The target was an anti-anti-sigma factor from Amycolatopsis, possibly a single domain of that protein. The site comprised two helices and the loops that follow them. The binder was a 118-residue nanobody, numbered sequentially along its chain. All structures and outcomes below were predicted by modelling, and none was checked by experiment.

Target sequence: MGVSFEPERLEIVRLETSSGIVALALTGELDAGTTPKLASALVRALDEVPEVLVLDLSRLSFISVAGARSIRLTHDAAGATRLRIVTGGSRAADVLLHRTGFAAVLDCYPTRAAALSAGSRTSFLSQAKANWNN

Starting nanobody: EVQLQESGGGLVQAGGSLRLSCAASGSIISINQMGWYRQAPGKQREVVAVINRSGKTRYVDSVKGRFTISRDNAKNTVYLQMNSLKPEDTAVYYCNVVVYYFGVTQEWGKGTLVTVSS

Folding the sequences together gives this model.
Amino acid sequence: MGVSFEPERLEIVRLETSSGIVALALTGELDAGTTPKLASALVRALDEVPEVLVLDLSRLSFISVAGARSIRLTHDAAGATRLRIVTGGSRAADVLLHRTGFAAVLDCYPTRAAALSAGSRTSFLSQAKANWNN
Amino acid sequence: EVQLQESGGGLVQAGGSLRLSCAASGSIISINQMGWYRQAPGKQREVVAVINRSGKTRYVDSVKGRFTISRDNAKNTVYLQMNSLKPEDTAVYYCNVVVYYFGVTQEWGKGTLVTVSS
Repeated sequence: MGVSFEPERLEIVRLETSSGIVALALTGELDAGTTPKLASALVRALDEVPEVLVLDLSRLSFISVAGARSIRLTHDAAGATRLRIVTGGSRAADVLLHRTGFAAVLDCYPTRAAALSAGSRTSFLSQAKANWNN
Repeated sequence: EVQLQESGGGLVQAGGSLRLSCAASGSIISINQMGWYRQAPGKQREVVAVINRSGKTRYVDSVKGRFTISRDNAKNTVYLQMNSLKPEDTAVYYCNVVVYYFGVTQEWGKGTLVTVSS
């Protein structure tokens, strides 16, 4: 048999977006072993100080508590950047974010289009940020 | 662990100026983003200004042209020069740092009160 290469367990693609928006689409598995790849992409994205960062989880086949916690920590540390999470299309992401209670804190959207078009209206989840310290 | 010490708050008349400082100390590997947030009575905390390690800045629209954020990376200190102060700028101002070390973490200062009288 020929040489067989394992596909990437997590792929992260930066989407073309309008100025002030960074959008990252995740495909595959987000777990303790792949979380460092996401963390590196998030550091690069946040260092651009965008107005909005979209994480599109719609193509995740799996997400662990470690992966979900990494997203939650990013939300808490996003500073001036509004973090928007797309969960529609990934039952794994939707279920785990609800089980952890993180869906109540994160700004979740059913589709990429909804996250990109949400405009400047914010629910201002800072009240939920205060609840993190409880 | 990073500890933050704010200074420079106080009472000032409208049209006046103040300069806030915030020094970060402790177990610091790298500070990627530093910033100022504010919370007025009865309002939610909002971003005022942030600055990354290379000096790129972002301001909330209401302070653009009046406030200037800067940082001294050697001292791990962030500054906020506030000019042309208005009564609506009255708030507790909080220093914030973001550290990208084994993930993304942040630390908050205890806050310094800025009161702008008309």

Each variant was made from, and compared with, the working design, meaning the best so far. Initially this was the starting nanobody, which had no reliably modelled position on the target.

The first variant, Q33H/N52T/Q106F, changed one residue in each CDR, none with assignable contacts. Computed binding went down. The binding mode stayed uncertain, and no single substitution could be blamed.

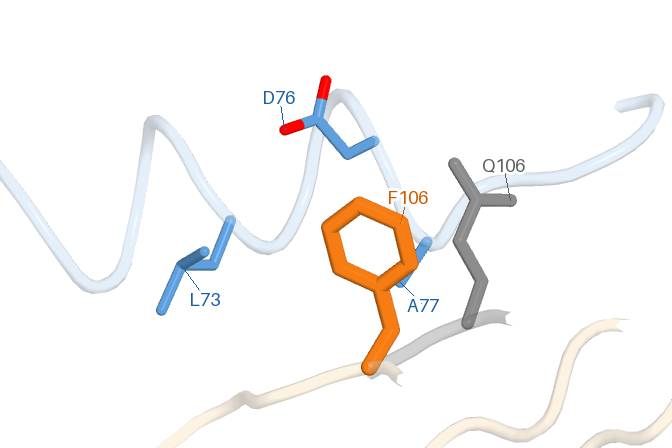
Q106F near target Leu73, Asp76 and Ala77, with the old side chain gray, the new one orange and target residues blue. Throughout, dashed lines are the polar contacts of just the one model drawn; the discussion ignores those that don't recur across predictions.

R58E reversed a charge in CDR2, where the arginine had no defined partner. It scored below the working design. No dependable pose emerged to explain why.

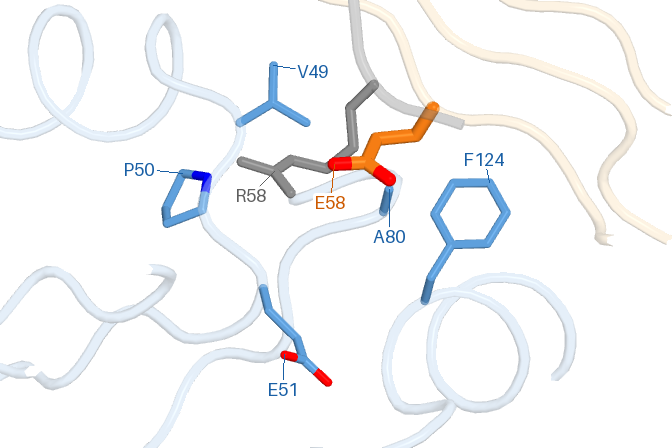
R58E with target Val49, Pro50, Glu51 and Ala80.

V50K replaced a CDR2 valine, likewise without known contacts, with a long, charged lysine. Predicted affinity fell. The complex remained too uncertain to show a cause.

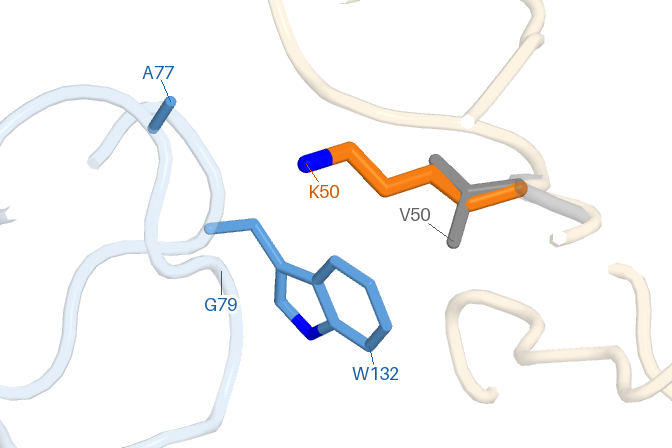
V50K, superposed on the earlier binder, with target Ala77, Gly79 and Trp132.

N32A removed the amide of a CDR1 asparagine whose partners were undefined. Computed binding was essentially unchanged, the pose remained unsettled, and Asn32 was kept.

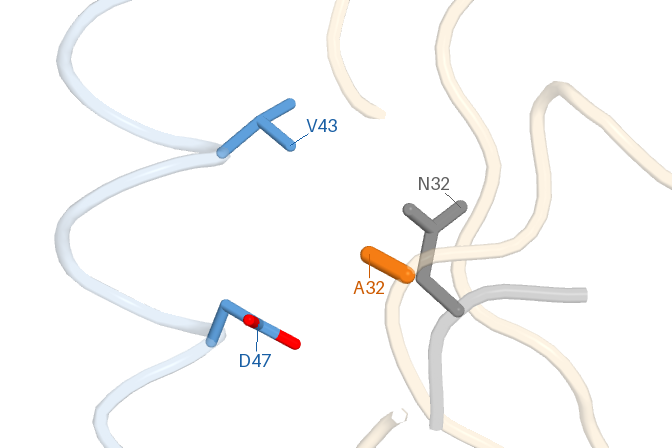
N32A with target Val43 and Asp47.

Q106S shortened a CDR3 glutamine that had no established contacts. It was predicted to strengthen binding and became the working design. A credible pose appeared, with Ser106 against target Ala77. The smaller side chain probably let CDR3 lie close to that helix.

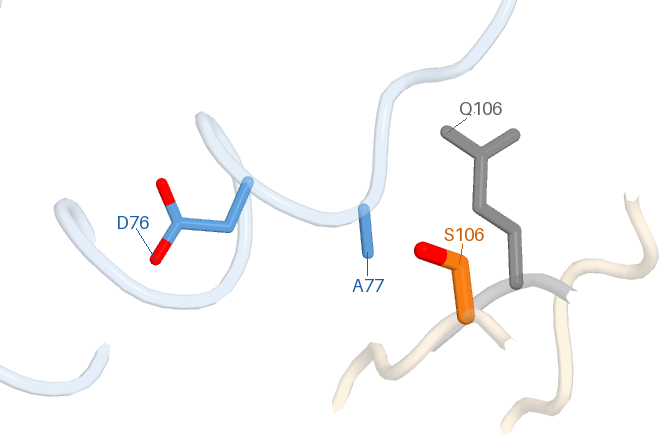
Q106S with target Asp76 and Ala77.

G103F added an aromatic ring in CDR3, where glycine had only grazed target Ala39. Predicted affinity rose, and the substitution was carried forward. Phe103 lay against target Thr35, Ser70 and Leu73, plausibly burying surface that glycine could not reach. The pose also shifted: binder Gln33 gained a hydrogen bond to the target's Leu46 backbone, and Tyr100 met target Ala39. Binder Arg58 traded its backbone hydrogen bond from target Val49 to Ala80 and lost a salt bridge with Glu51.

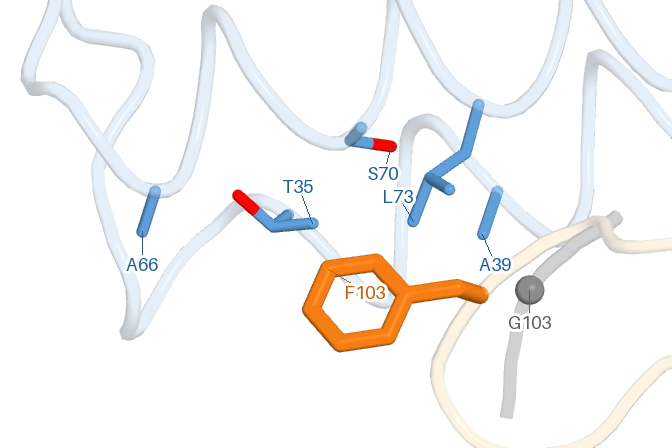
G103F with target Thr35, Ala39, Ser70 and Leu73.

N52E/V104T/T105N altered CDR2 and CDR3 together. Asn52 had hydrogen-bonded to the target's Asp47 backbone and rested on Asp47 and Val49; Val104 had covered target Ala39 and Val43, while Thr105 had brushed Leu73 and Ala77. Computed binding went down sharply. No reliable pose remained. A longer, acidic residue beside target Asp47, or a hydroxyl in a nonpolar contact, could have been responsible.

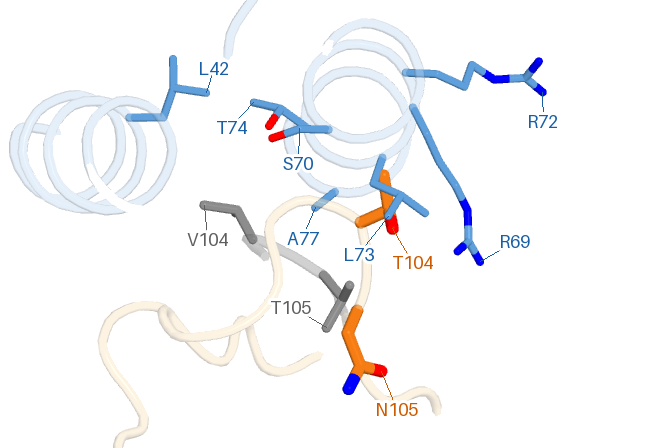
V104T/T105N, laid onto the earlier pose, with target Leu42, Ser70, Leu73, Thr74 and Ala77.

K56R exchanged basic residues in CDR2, where lysine had hydrogen-bonded to the target's Glu48 backbone. The variant scored about level with the working design and was not adopted. Arginine made the same bond, suggesting that either donor sufficed, while binder Arg58 switched from the target's Ala80 backbone to that of Val49.

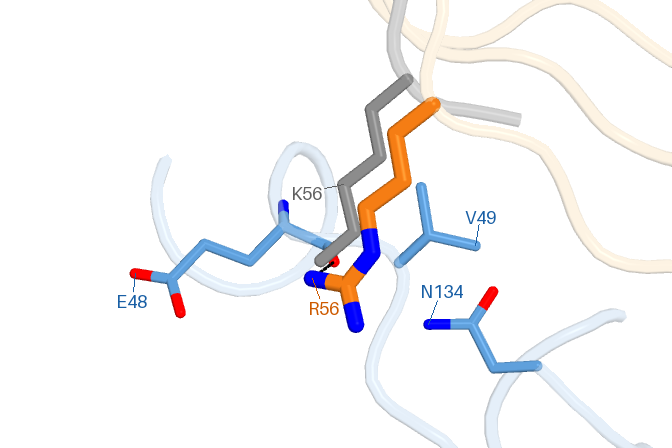
K56R with target Glu48 and Val49.

F102Y/F103Y/V104L enlarged three adjacent CDR3 residues. Phe102 had skimmed target Pro36 and Ala39, Phe103 had covered Thr35, Ser70 and Leu73, and Val104 had sat on Ala39 and Val43. The combination was predicted to weaken binding. Tyr102 remained peripheral, Tyr103 hydrogen-bonded to target Arg69 and kept Leu73, and Leu104 reached Leu42, Val43 and Leu46. Binder Gln33 lost its bond to target Leu46, so the added bulk may have disturbed the neighboring fit.

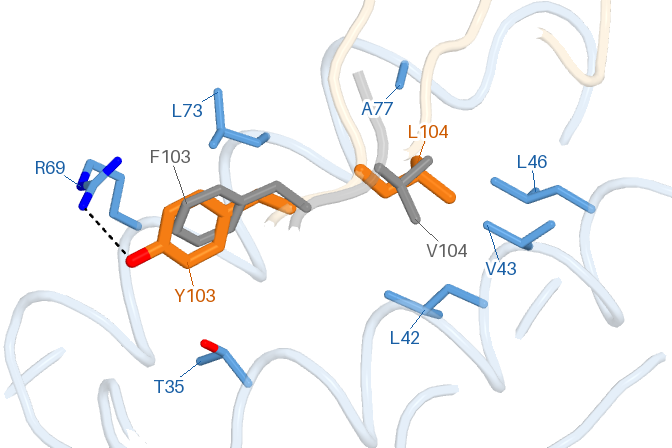
V104L and F103Y with target Leu42, Val43, Leu46, Arg69 and Leu73.

N52Q lengthened by one methylene the asparagine lying against target Asp47 and Val49. Predicted affinity fell steeply. The binder no longer had a well-defined pose. Because glutamine is neutral, this pointed to limited room at position 52, which could also have affected the earlier glutamate.

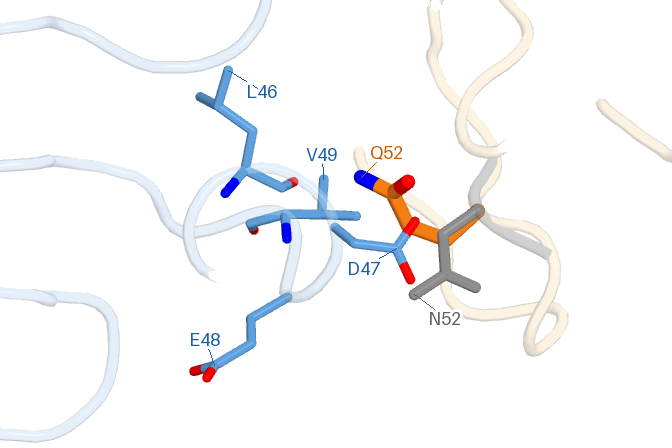
N52Q, laid onto the earlier pose, with target Leu46, Asp47, Glu48 and Val49.

Q33W/F102Y/S106Y placed large aromatics where Gln33 had bonded to the target's Leu46 backbone, Phe102 had lightly touched Pro36 and Ala39, and Ser106 had met Ala77. It scored far below the working design. The pose became uncertain. Crowding at positions 33 or 106 was plausible, although neither substitution was tested alone.

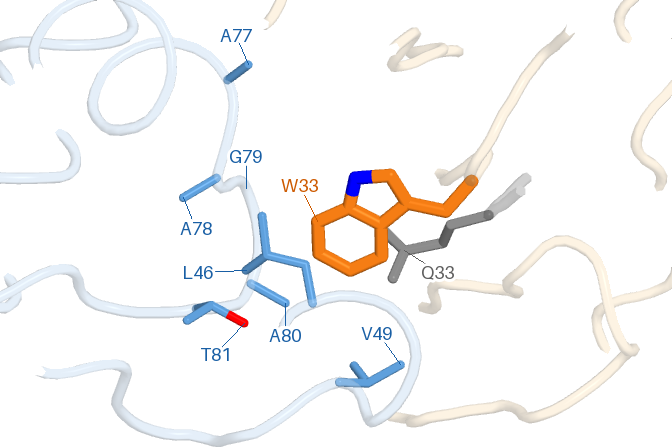
Q33W with target Leu46, Val49, Ala77 and Ala80.

F102V trimmed the CDR3 ring at the edge of target Pro36 and Ala39. Computed binding hardly moved, and the working design stood. Valine only grazed Ala39, implying that the ring had contributed little.

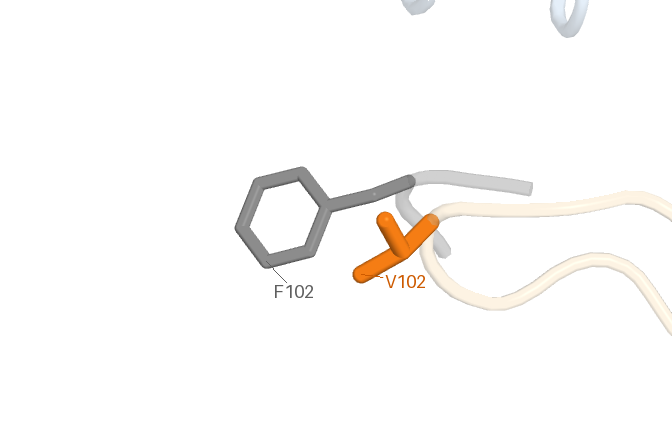
F102V, with no target residue close enough to be drawn.

N52S shortened the asparagine that had bonded to the target's Asp47 backbone and touched Val49. Predicted affinity rose markedly, making this the working design. Ser52 hydrogen-bonded to both the backbone and the side chain of Asp47. The binder's Arg53 backbone and Ser54 backbone and hydroxyl also engaged that aspartate, although Val104 lost contact with target Val43. A smaller residue apparently allowed CDR2 to close around Asp47, consistent with the poor result for glutamine.

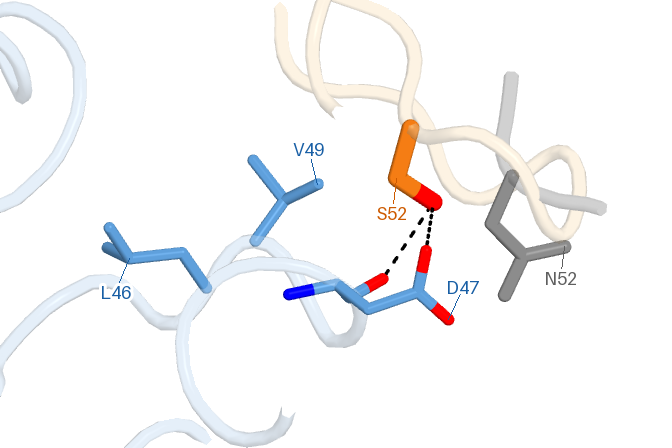
N52S with target Leu46, Asp47 and Val49.

I28D introduced a charge at a CDR1 position with no persistent target contact. Computed binding went down. Asp28 made no steady contact either, but binder Asn32 left target Val43, and Ser52 and Ser54 lost bonds to Asp47 despite a new salt bridge from Arg53. The effect was presumably indirect, perhaps through the shape of CDR1.

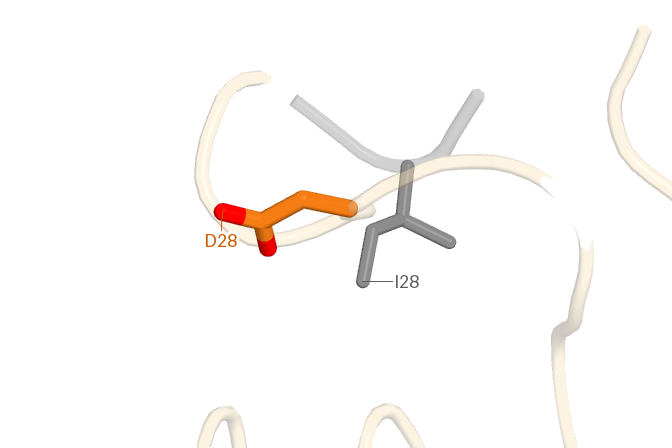
I28D, superposed on the earlier binder, with no target residue close enough to be drawn.

R58E was tried again, now that Arg58 hydrogen-bonded to the target's Val49 backbone and lay across Val49, Glu51 and Ala80. It was predicted to weaken binding greatly. Glu58 retained only the packing on Val49, and binder Ser52 and Ser54 lost bonds to target Asp47. Glutamate cannot donate a hydrogen bond to a backbone carbonyl and was probably repelled by target Glu51.

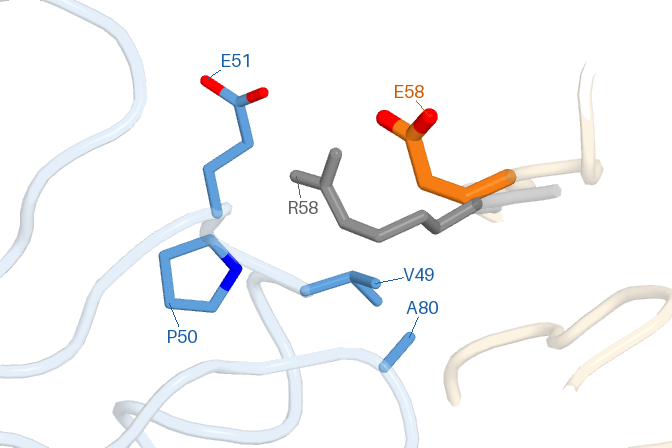
R58E with target Val49, Pro50, Glu51 and Ala80.

I29V/R53T/F102G reduced a side chain in each CDR. Ile29 had made no lasting contact, Arg53 had bonded to target Asp47 through its backbone, and Phe102 had brushed Thr35, Pro36 and Ala39. The variant scored above the working design and replaced it. Val29 stayed off the target and Gly102 remained marginal, whereas Thr53 added packing and a side-chain hydrogen bond to Asp47. The binder's Gln33 backbone also bonded to Asp47, as Ser52 and the Ser54 backbone released it. Binder Arg58 reached the target's Pro50 backbone, and Val104 regained Val43. Thr53 offered the most direct explanation, but its contribution was not isolated.

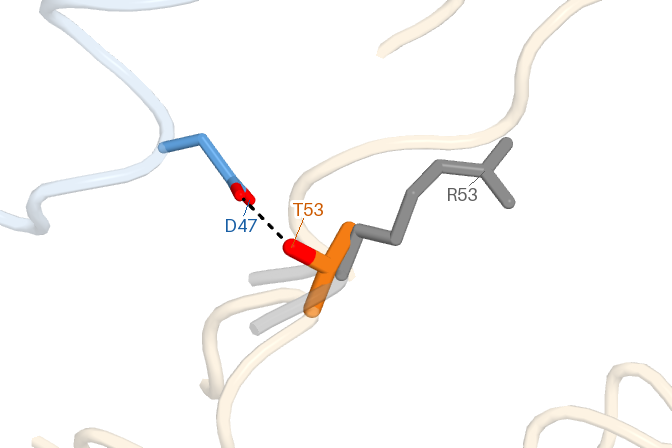
R53T with target Asp47.

V50T/R58L/S106D changed three contacting residues. Val50 had rested on target Val49 and Ala80, Arg58 had bonded to the Pro50 and Ala80 backbones while lying on Val49 and Glu51, and Ser106 had met Ala77. Computed binding went down substantially. Thr50 made only faint contact, Leu58 packed on Val49 and Ala80 without hydrogen bonds, and Asp106 put a charge against Ala77. Poorer packing and the missing arginine bonds may both have contributed.

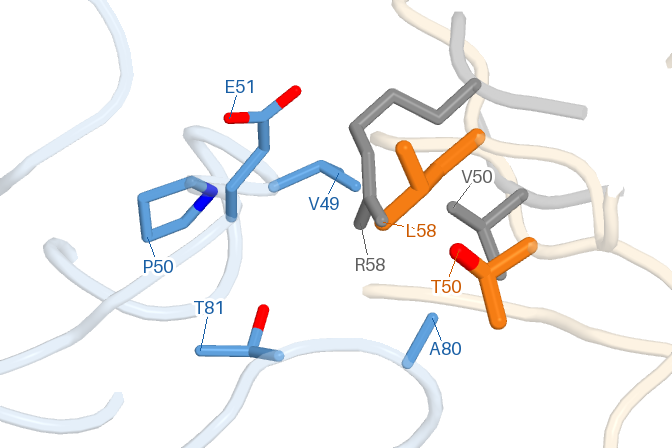
R58L and V50T with target Val49, Pro50, Glu51 and Ala80.

T53R/G102F/V104P restored two earlier residues and introduced a proline. Thr53 had engaged target Asp47, Gly102 had skimmed Pro36 and Ala39, and Val104 had nestled among Ala39, Leu42, Val43 and Thr74. Predicted affinity fell a long way. The pose shifted, Arg53 kept only its backbone bond, and Phe102 and Pro104 touched the target only lightly. Binder Asn32, Gln33 and Tyr100 lost contacts, although Ser52 and Ser54 regained bonds to Asp47. Proline may have distorted CDR3 and weakened its packing between the helices, but the reversions could also have mattered.

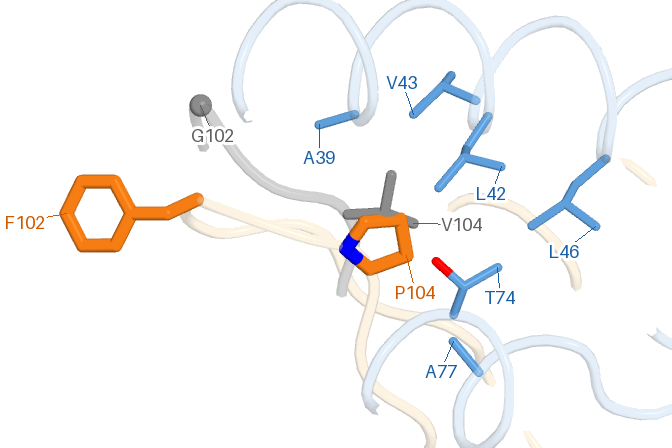
V104P and G102F with target Ala39, Leu42, Val43 and Thr74.

The best design overall carried I29V/N52S/R53T/F102G/G103F/Q106S. It scored far above the starting nanobody and had a confidently modelled interface.

Final nanobody: EVQLQESGGGLVQAGGSLRLSCAASGSIVSINQMGWYRQAPGKQREVVAVISTSGKTRYVDSVKGRFTISRDNAKNTVYLQMNSLKPEDTAVYYCNVVVYYGFVTSEWGKGTLVTVSS

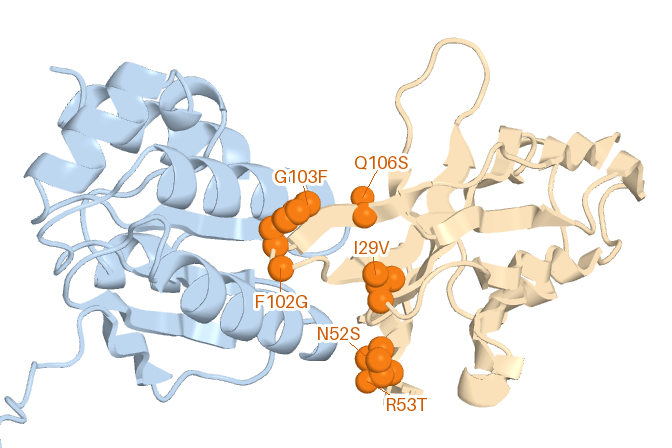
The final complex, with the target pale blue, the binder pale orange and side chains that differ from the start as orange spheres.

On the target's helices, the predictions favored nonpolar cover from CDR3: Phe103 on Leu73, Val104 among Ala39, Leu42, Val43 and Thr74, and Tyr100 over Ala39, Ser40 and Val43. A small serine at binder position 106 suited target Ala77, while position 102 needed no ring.

Around target Asp47, they favored short hydroxyl-bearing residues at binder positions 52 and 53, supported by Gln33 bonding to Leu46 and Asp47. The target's loops were best served by Arg58, a long, positive donor to the Pro50 and Ala80 backbones, alongside nonpolar Val50 on Val49 and Ala80. Binder Asn32 on target Val43 and framework Tyr37 on target Gly79 completed the interface.

The predictions disfavored lengthening the side chain at position 52, acidic residues at 28 or 58, and lysine at 50. Large aromatics at 33 or 106, aspartate at 106, and threonine, leucine or proline at 104 also appeared unfavorable, but were seen only in combination with other substitutions.